# Redesigning a minibinder against a Pedobacter tetratricopeptide repeat-containing protein

The target was a tetratricopeptide repeat-containing protein from Pedobacter.

Target sequence: MKTVLLLLFVWLKIGTPDLSACRRLLDGSFGSEKVTGQFYGQLKDVDEDDAPVMLGFRAMSEFMMSKHLVNPFSRISHFNRGRRLLEAAIEKDHTSAELLFFRLAIQSNAPSLLRYSSNIREDKLNLICYLKTGANQPHADKELHKRIKYYLLVNPYCTGEEKTLIKTL

Starting minibinder: MSRELREEAEEFLEDMRTLLEVLRVAEDTGDPELVRLLRDPETWPEIYKEARKFRESTDDEEIYEKMYEVFEEIYRELR

Predicted structure:
């Protein structure tokens, strides 16, 4: 019935996607301008009053806009806003594995002229620690664990010794 | 100037300083594709729009001086 669809639409409210949807949108945005536009549009109204991880996803949507745009000033503007939002989110929850994962991913891939690479070692080591300790928690976010593990296995700043360890986590 | 407008002005100045650094790298390396993108007329309309907003609204001498300095540096790089 149309009433059920209307309740679903209201329940899913534009601009407040759940964590699972945010992760899917982020993953799809790397290879698709269309998905990047959807990701950006659904998160553009998230602010500092929202959960830090949601502010972090908004930051990632800005970085993905920067990745896909052509105009140099627009790319710079979106990148700098993404950086400000991500650092603000981490300031509010500096132990969040998802936020540190976002920063490591961006800093590992950002052009050096943008000067956003000072936390690579710190974030990498904290994420390895998260994998060591988080797997045994009864309320562990198993999806996040897997996402972090697979990214660290391909990250150029993880050593061969670290990757050998990460494979066992 | 309101706190929100001041924050927007500082963000705009940061973006302008980043652009200036990119211009300098492009000229130092002689990268013709990067130079072409930075001299594209489509690059500047948003910059002028934002600059006009702050020029008309600012009563903050420090913000005004920073904007003047950044625009003078960009003008020198582009001439």
């Amino acid at each position: 019935m149309k009433t059920v669809l209307l309740l679903l639409f209201v329940w899913l409210k534009i601009g407040t996607p759940d964590l699972s949807a945010c992760r899917r949108l982020l993953d799809g945005s790397f290879g698709s301008e269309k998905v990047t536009g959807q990701f950006y549009g659904q998160l553009k109204d998230v602010d500092e009053d929202d959960a830090p991880v949601m502010l972090g996803f908004r930051a990632m949507s800005e970085f993905m806009m920067s990745k896909h745009l052509v105009n140099p000033f627009s790319r710079i503007s979106h990148f700098n806003r993404g950086r400000r939002l991500l650092e603000a989110a981490i300031e509010k929850d500096h132990t969040s594995a998802e936020l540190l994962f976002f920063r490591l991913a961006i800093q590992s891939n950002a052009p050096s002229l943008l000067r956003y690479s000072s936390n690579i070692r710190e974030d990498k080591l904290n994420l390895i620690c998260y994998l060591k300790t988080g797997a045994n928690q009864p309320h562990a976010d198993k999806e996040l664990h897997k996402r972090i593990k697979y990214y660290l296995l391909v990250n150029p700043y993880c050593t061969g010794e670290e990757k050998t360890l990460i494979k066992t986590l | 100037m309101s706190r929100e407008l001041r924050e927007e002005a500082e963000e705009f100045l940061e973006d302008m300083r980043t652009l200036l650094e990119v211009l300098r790298v492009a000229e130092d390396t002689g990268d013709p594709e990067l130079v072409r993108l930075l001299r594209d007329p489509e690059t500047w309309p948003e910059i002028y729009k934002e600059a006009r907003k702050f020029r008309e609204s600012t009563d903050d001498e420090e913000i005004y001086e920073k904007m003047y300095e950044v625009f003078e540096e960009i003008y020198r790089e582009l001439r």

Every structure and every effect on binding described here came from computer prediction, and none was measured.

## E11->D, D15->N and L19->N

We began with three substitutions in the binder's first helix. E11 had formed a salt bridge with target R84, D15 had hydrogen-bonded to target S77 and N80, and L19 had rested against target I76.

The calculation strongly disfavored this candidate, so the starting design remained the baseline. No reliable pose emerged. Shortening one acid, neutralizing another and making a hydrophobic contact polar could each have hurt.

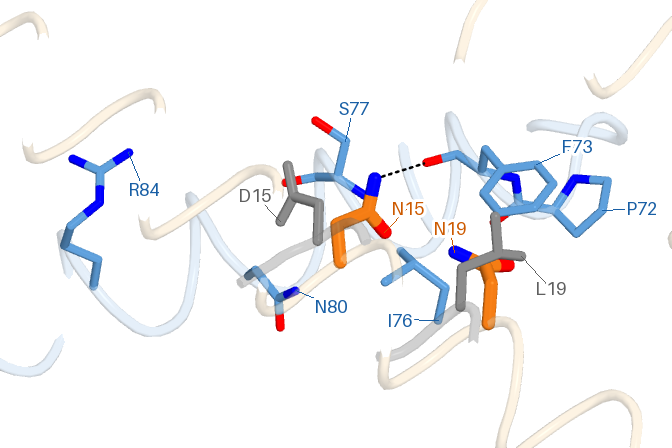
D15->N and L19->N near target F73, I76, S77 and N80, with old side chains in gray, new ones in orange and the target's residues in blue. In every panel, a dashed line is a polar contact in that particular model; only those that persist from model to model count as bonds in the text.

## E21->Y and E50->K

Binder E21 had made a salt bridge with target R115, while E50, in the third helix, had no consistent contact.

The pair was predicted to strengthen binding and became the baseline. Y21 lay against R115, K50 grazed target F73 and S77, and binder E46 now met F73. An aromatic ring can pair well with arginine, which may have helped, although either substitution could have been responsible.

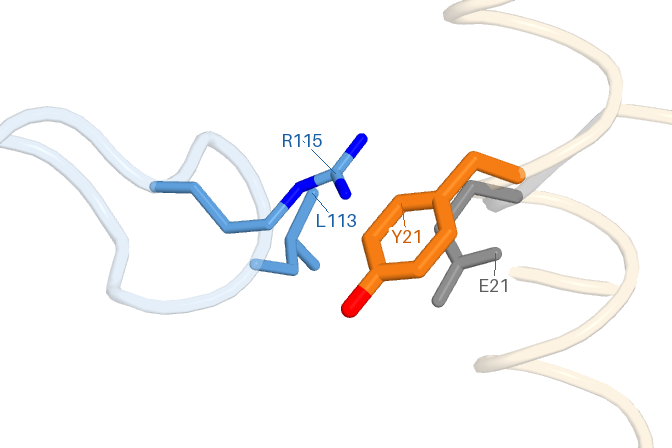
E21->Y beside target L113 and R115.

## T29->R, E42->S and R79->Q

On the binder, neither T29 nor R79 had held a lasting contact, and E42 had a backbone hydrogen bond with target N71.

The calculation favored this candidate, and all three substitutions were carried forward. S42 kept the backbone bond, R29 brushed target S112, and Q79 stayed clear of the interface. Such small differences did not explain the gain.

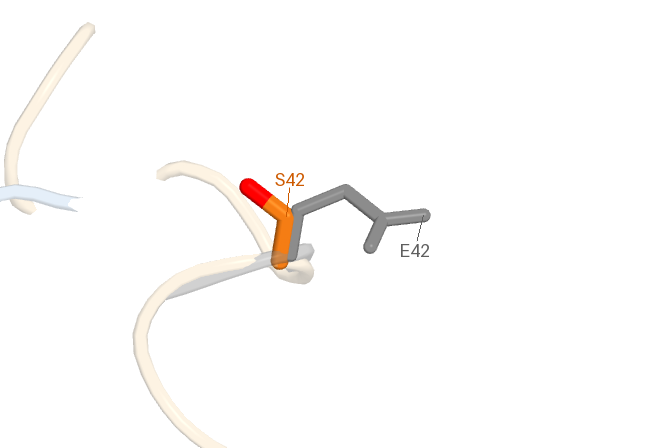
E42->S, with no target residue near enough to draw.

## M16->L and V22->M

In the first helix, M16 had only skimmed target F73, and V22 had packed against target L113.

Predicted binding was essentially unchanged, and the baseline stood. L16 settled against F73, M22 reached target I76 as well as L113, and binder V25 met L113. Extra hydrophobic contact did not automatically make a better design.

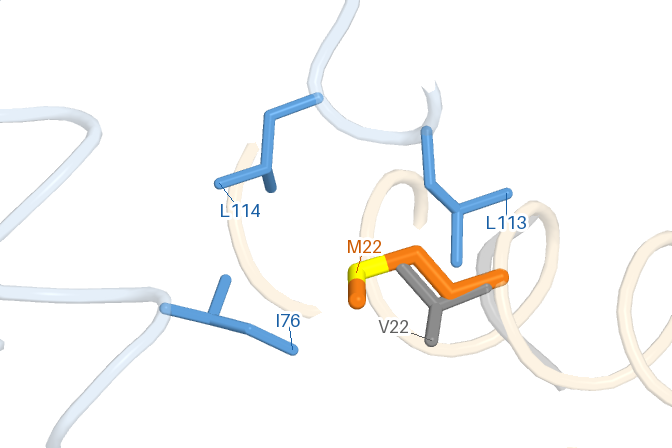
V22->M among target I76, L113 and L114.

## L19->P, E46->L and K50->L

Binder L19 had leaned on target I76, E46 had lain against target F73, and K50 had lightly touched F73 and S77.

This combination was predicted to weaken binding greatly and was dropped. The binder could not be placed with confidence. Proline lacks the backbone hydrogen that a helix needs, making P19 a natural suspect, but the two leucines may have contributed.

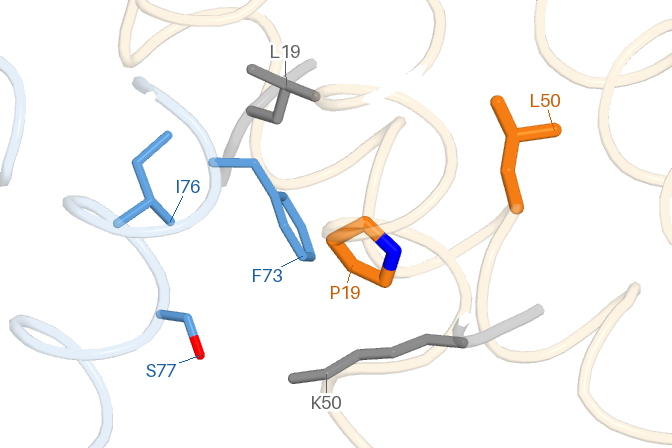
L19->P and K50->L, laid onto the baseline's pose, near target F73, I76 and S77.

## L19->F

The next candidate changed only binder L19, the leucine against target I76.

It was strongly favored by the calculation and became the baseline. F19 contacted both I76 and F73, and binder E46 came against target N71. The larger ring probably covered this hydrophobic patch more fully, something neither asparagine nor proline could have offered.

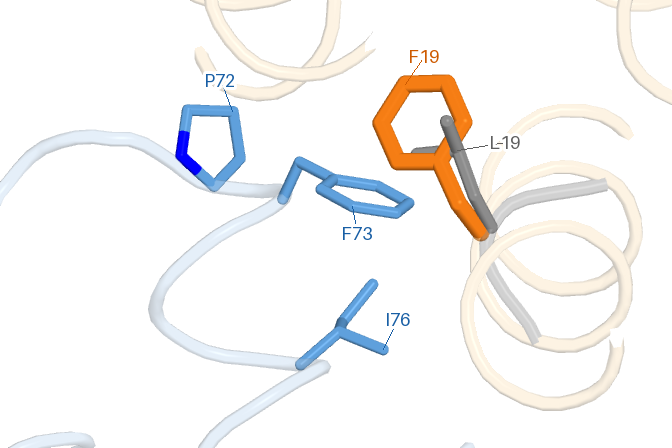
L19->F beside target P72, F73 and I76.

## L34->F and T43->V

L34, in the binder's second helix, had just reached target L113, while T43, in the third, had sat against target P72.

The calculation had no real preference, so neither substitution was kept. F34 made fuller contact with L113, and V43 stayed on P72. Valine resembles threonine in shape, suggesting that the hydroxyl at position 43 was dispensable.

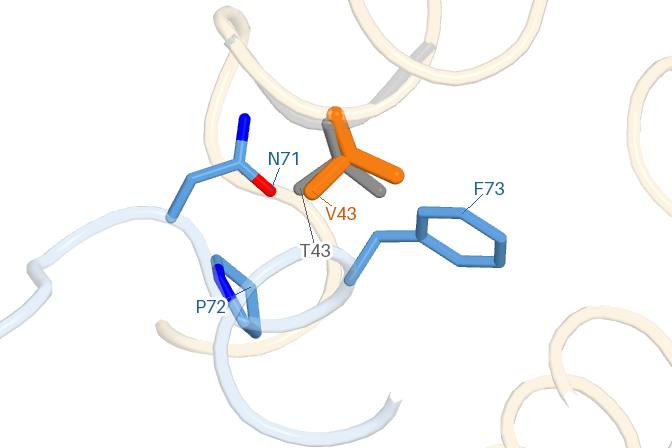
T43->V near target N71, P72 and F73.

## T18->I, V22->F and T43->M

Binder T18 had both touched target I76 and hydrogen-bonded to target N80. V22 had rested on target L113, and T43 on target P72.

The prediction was for much weaker binding, and we kept the baseline. There was no trustworthy pose to inspect. Isoleucine removed the hydroxyl at position 18, and three larger side chains may have crowded the interface, but the blame could not be divided.

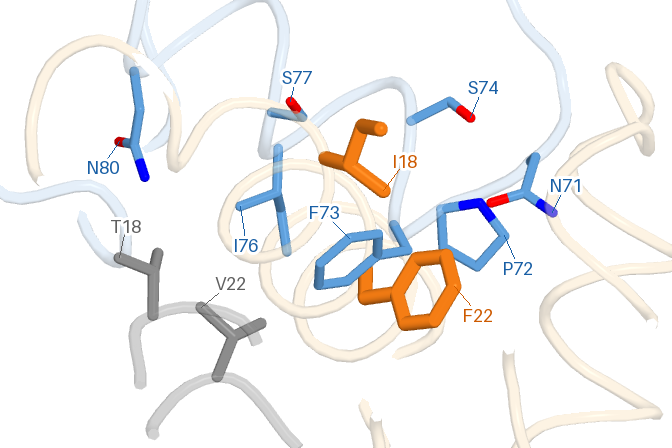
T18->I and V22->F, laid onto the baseline's pose, with target residues including F73, I76 and N80.

## E11->A

In the baseline, binder E11 had formed salt bridges with target R81 and R84.

Trimming it to alanine left predicted binding about level, and E11 was retained. A11 hardly reached R84, while binder E14 gained contact with target N80. The bridges apparently added little, perhaps because water competes well for exposed charges.

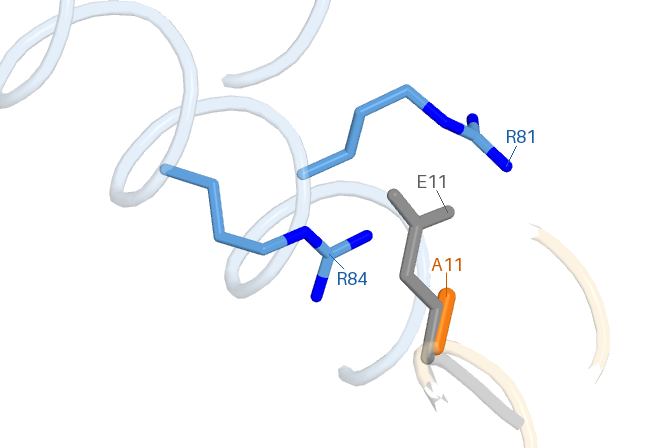
E11->A facing target R81 and R84.

## E14->Q

One helical turn along, binder E14 had also made a salt bridge with target R84.

This candidate was neither favored nor disfavored by the calculation and was set aside. Q14 hydrogen-bonded to R84, so a neutral partner seemed sufficient, at least with E11 still present.

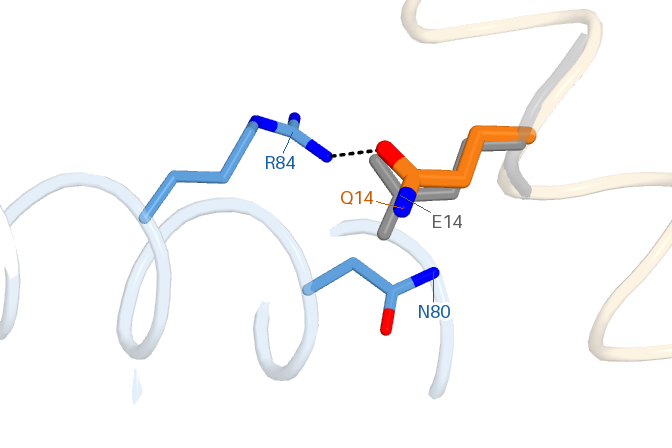
E14->Q beside target N80 and R84.

## Y21->R

Binder Y21 had been lying against target R115.

Arginine made little difference to predicted binding, and tyrosine stayed. R21 still packed against R115 and added a hydrogen bond to the backbone of target L113. That bond may have offset the repulsion from bringing two positive charges together.

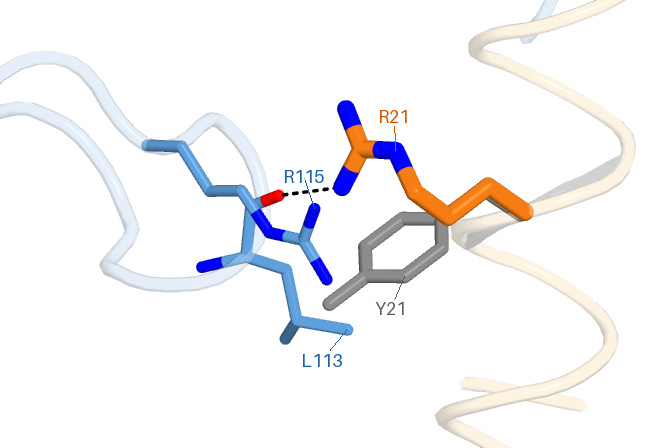
Y21->R next to target L113 and R115.

## I47->L

In the binder's third helix, I47 had packed against target F73.

Leucine was predicted to weaken binding and was not adopted. L47 still touched F73, so the contacts alone gave no explanation. These side chains are isomers, which suggested that the position was sensitive to shape.

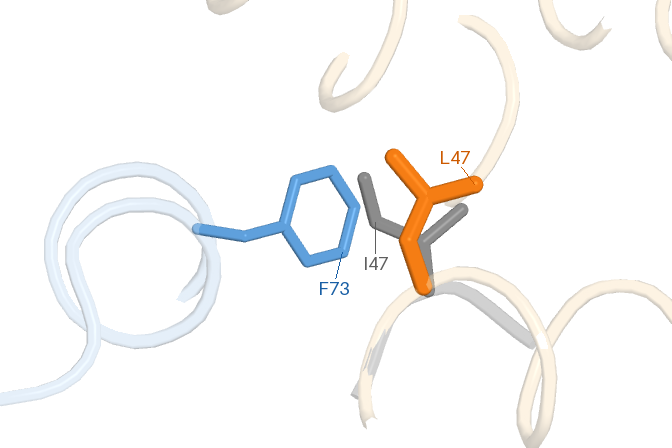
I47->L against target F73.

## D15->N

We then saw D15->N on its own. The binder's aspartate had lain against target F73 and S77 and hydrogen-bonded to S77 and N80.

The calculation disfavored it heavily, leaving the baseline in place. N15 kept those contacts, but binder S42 lost a hydrogen bond to target N71, and binder L38 replaced T43 against target P72. The charged carboxylate probably accepted stronger hydrogen bonds and better suited this arginine-rich face. This substitution might also have accounted for the first candidate's decline.

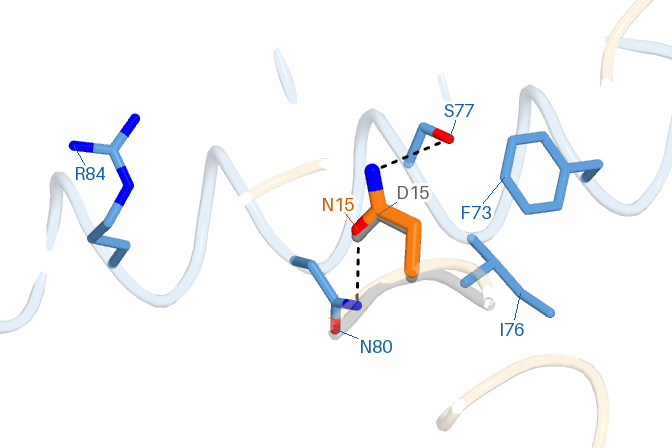
D15->N among target F73, I76, S77, N80 and R84.

## L37->I

L37, in the binder's second helix, had made only glancing contact with target P72.

Predicted binding held steady, as did the baseline. I37 touched P72 just as lightly, and such a marginal position probably had little reason to distinguish the isomers.

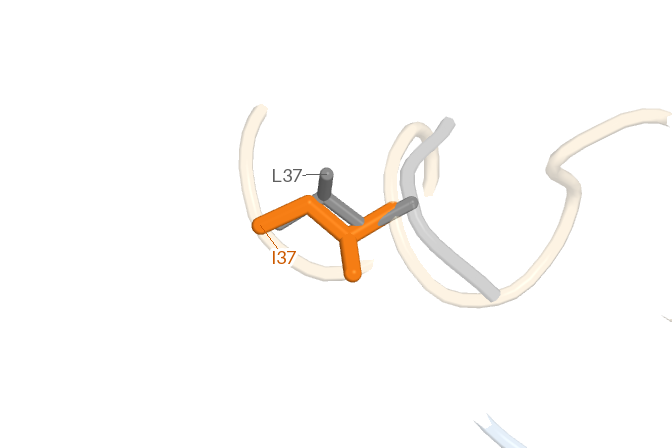
L37->I, with no target residue within drawing range.

## L34->F and I47->Y

Binder L34 had sat at the fringe of target L113, and I47 against target F73.

Together these substitutions were predicted to weaken binding sharply, and both were discarded. F34 only grazed L113, and Y47 stayed on F73. Elsewhere in the binder, M16 lost F73, S42 lost its hydrogen bonds to target N71, and L37 and L38 moved against target P72. Since F34 had been tolerated in another pairing, the likelier cause was a bulky tyrosine at a position where even leucine had been disfavored.

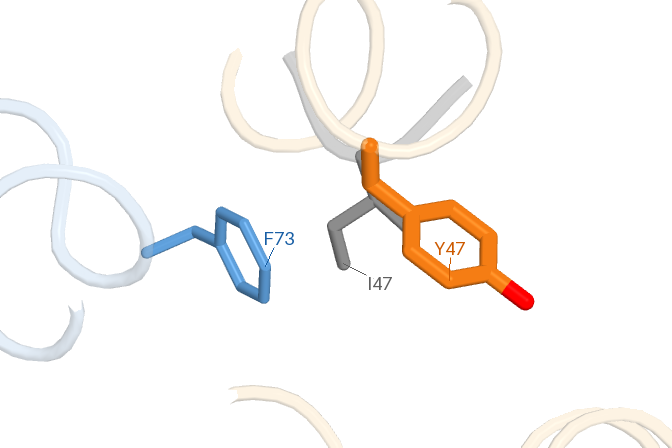
I47->Y beside target F73.

## F12->L

Binder F12, in the first helix, had also rested against target F73.

The calculation rated leucine about equal, and the baseline was unchanged. L12 preserved the contact, and binder E46 also met F73. A hydrophobic side chain seemed enough here, even without a ring.

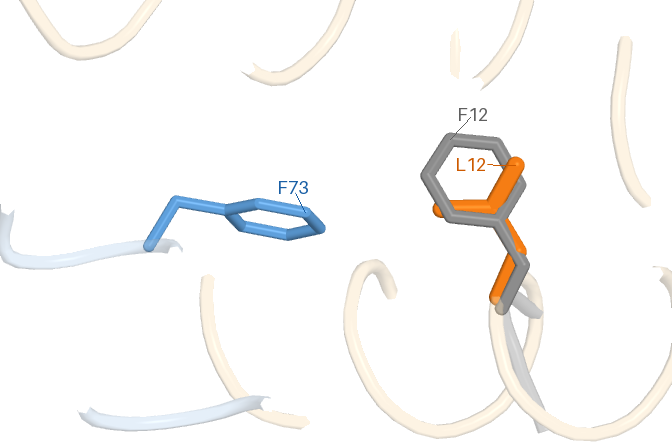
F12->L next to target F73.

## What the predictions favored

The best design carried L19->F, E21->Y, T29->R, E42->S, E50->K and R79->Q. It had a confidently modelled interface and was predicted to bind far more strongly than the starting design.

Final sequence: MSRELREEAEEFLEDMRTFLYVLRVAEDRGDPELVRLLRDPSTWPEIYKKARKFRESTDDEEIYEKMYEVFEEIYRELQ

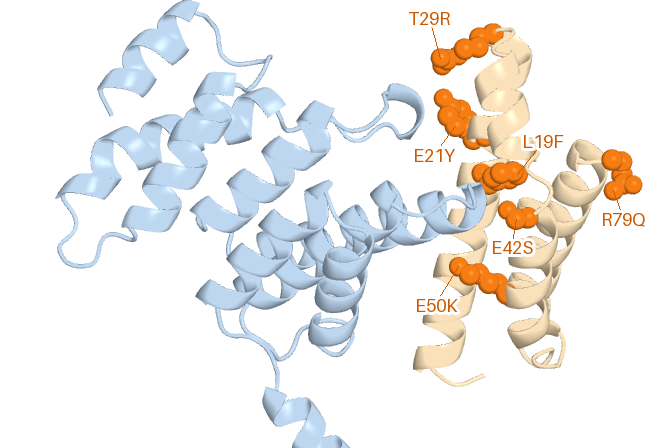
The final complex, with the target in pale blue, the binder in pale orange and side chains that differ from the start as orange spheres.

The predictions favored a close hydrophobic fit around target F73 and I76. On the binder, that meant phenylalanine at 19 and isoleucine at 47, supported by F12 and M16, where leucine was tolerated. They also strongly preferred aspartate to asparagine at 15, hydrogen-bonded to target S77 and N80, with binder T18 also bonding to N80.

Around that center, binder S42 and T43 met target N71 and P72, V22 and V25 covered target L113, and tyrosine or arginine at 21 lay against target R115. The salt bridges from binder E11 and E14 could each be given up individually.

The calculations argued against neutralizing D15 or reshaping I47. With less certainty, because these substitutions came in groups, they also argued against asparagine or proline at 19 and against enlarging positions 18, 22 and 43 together.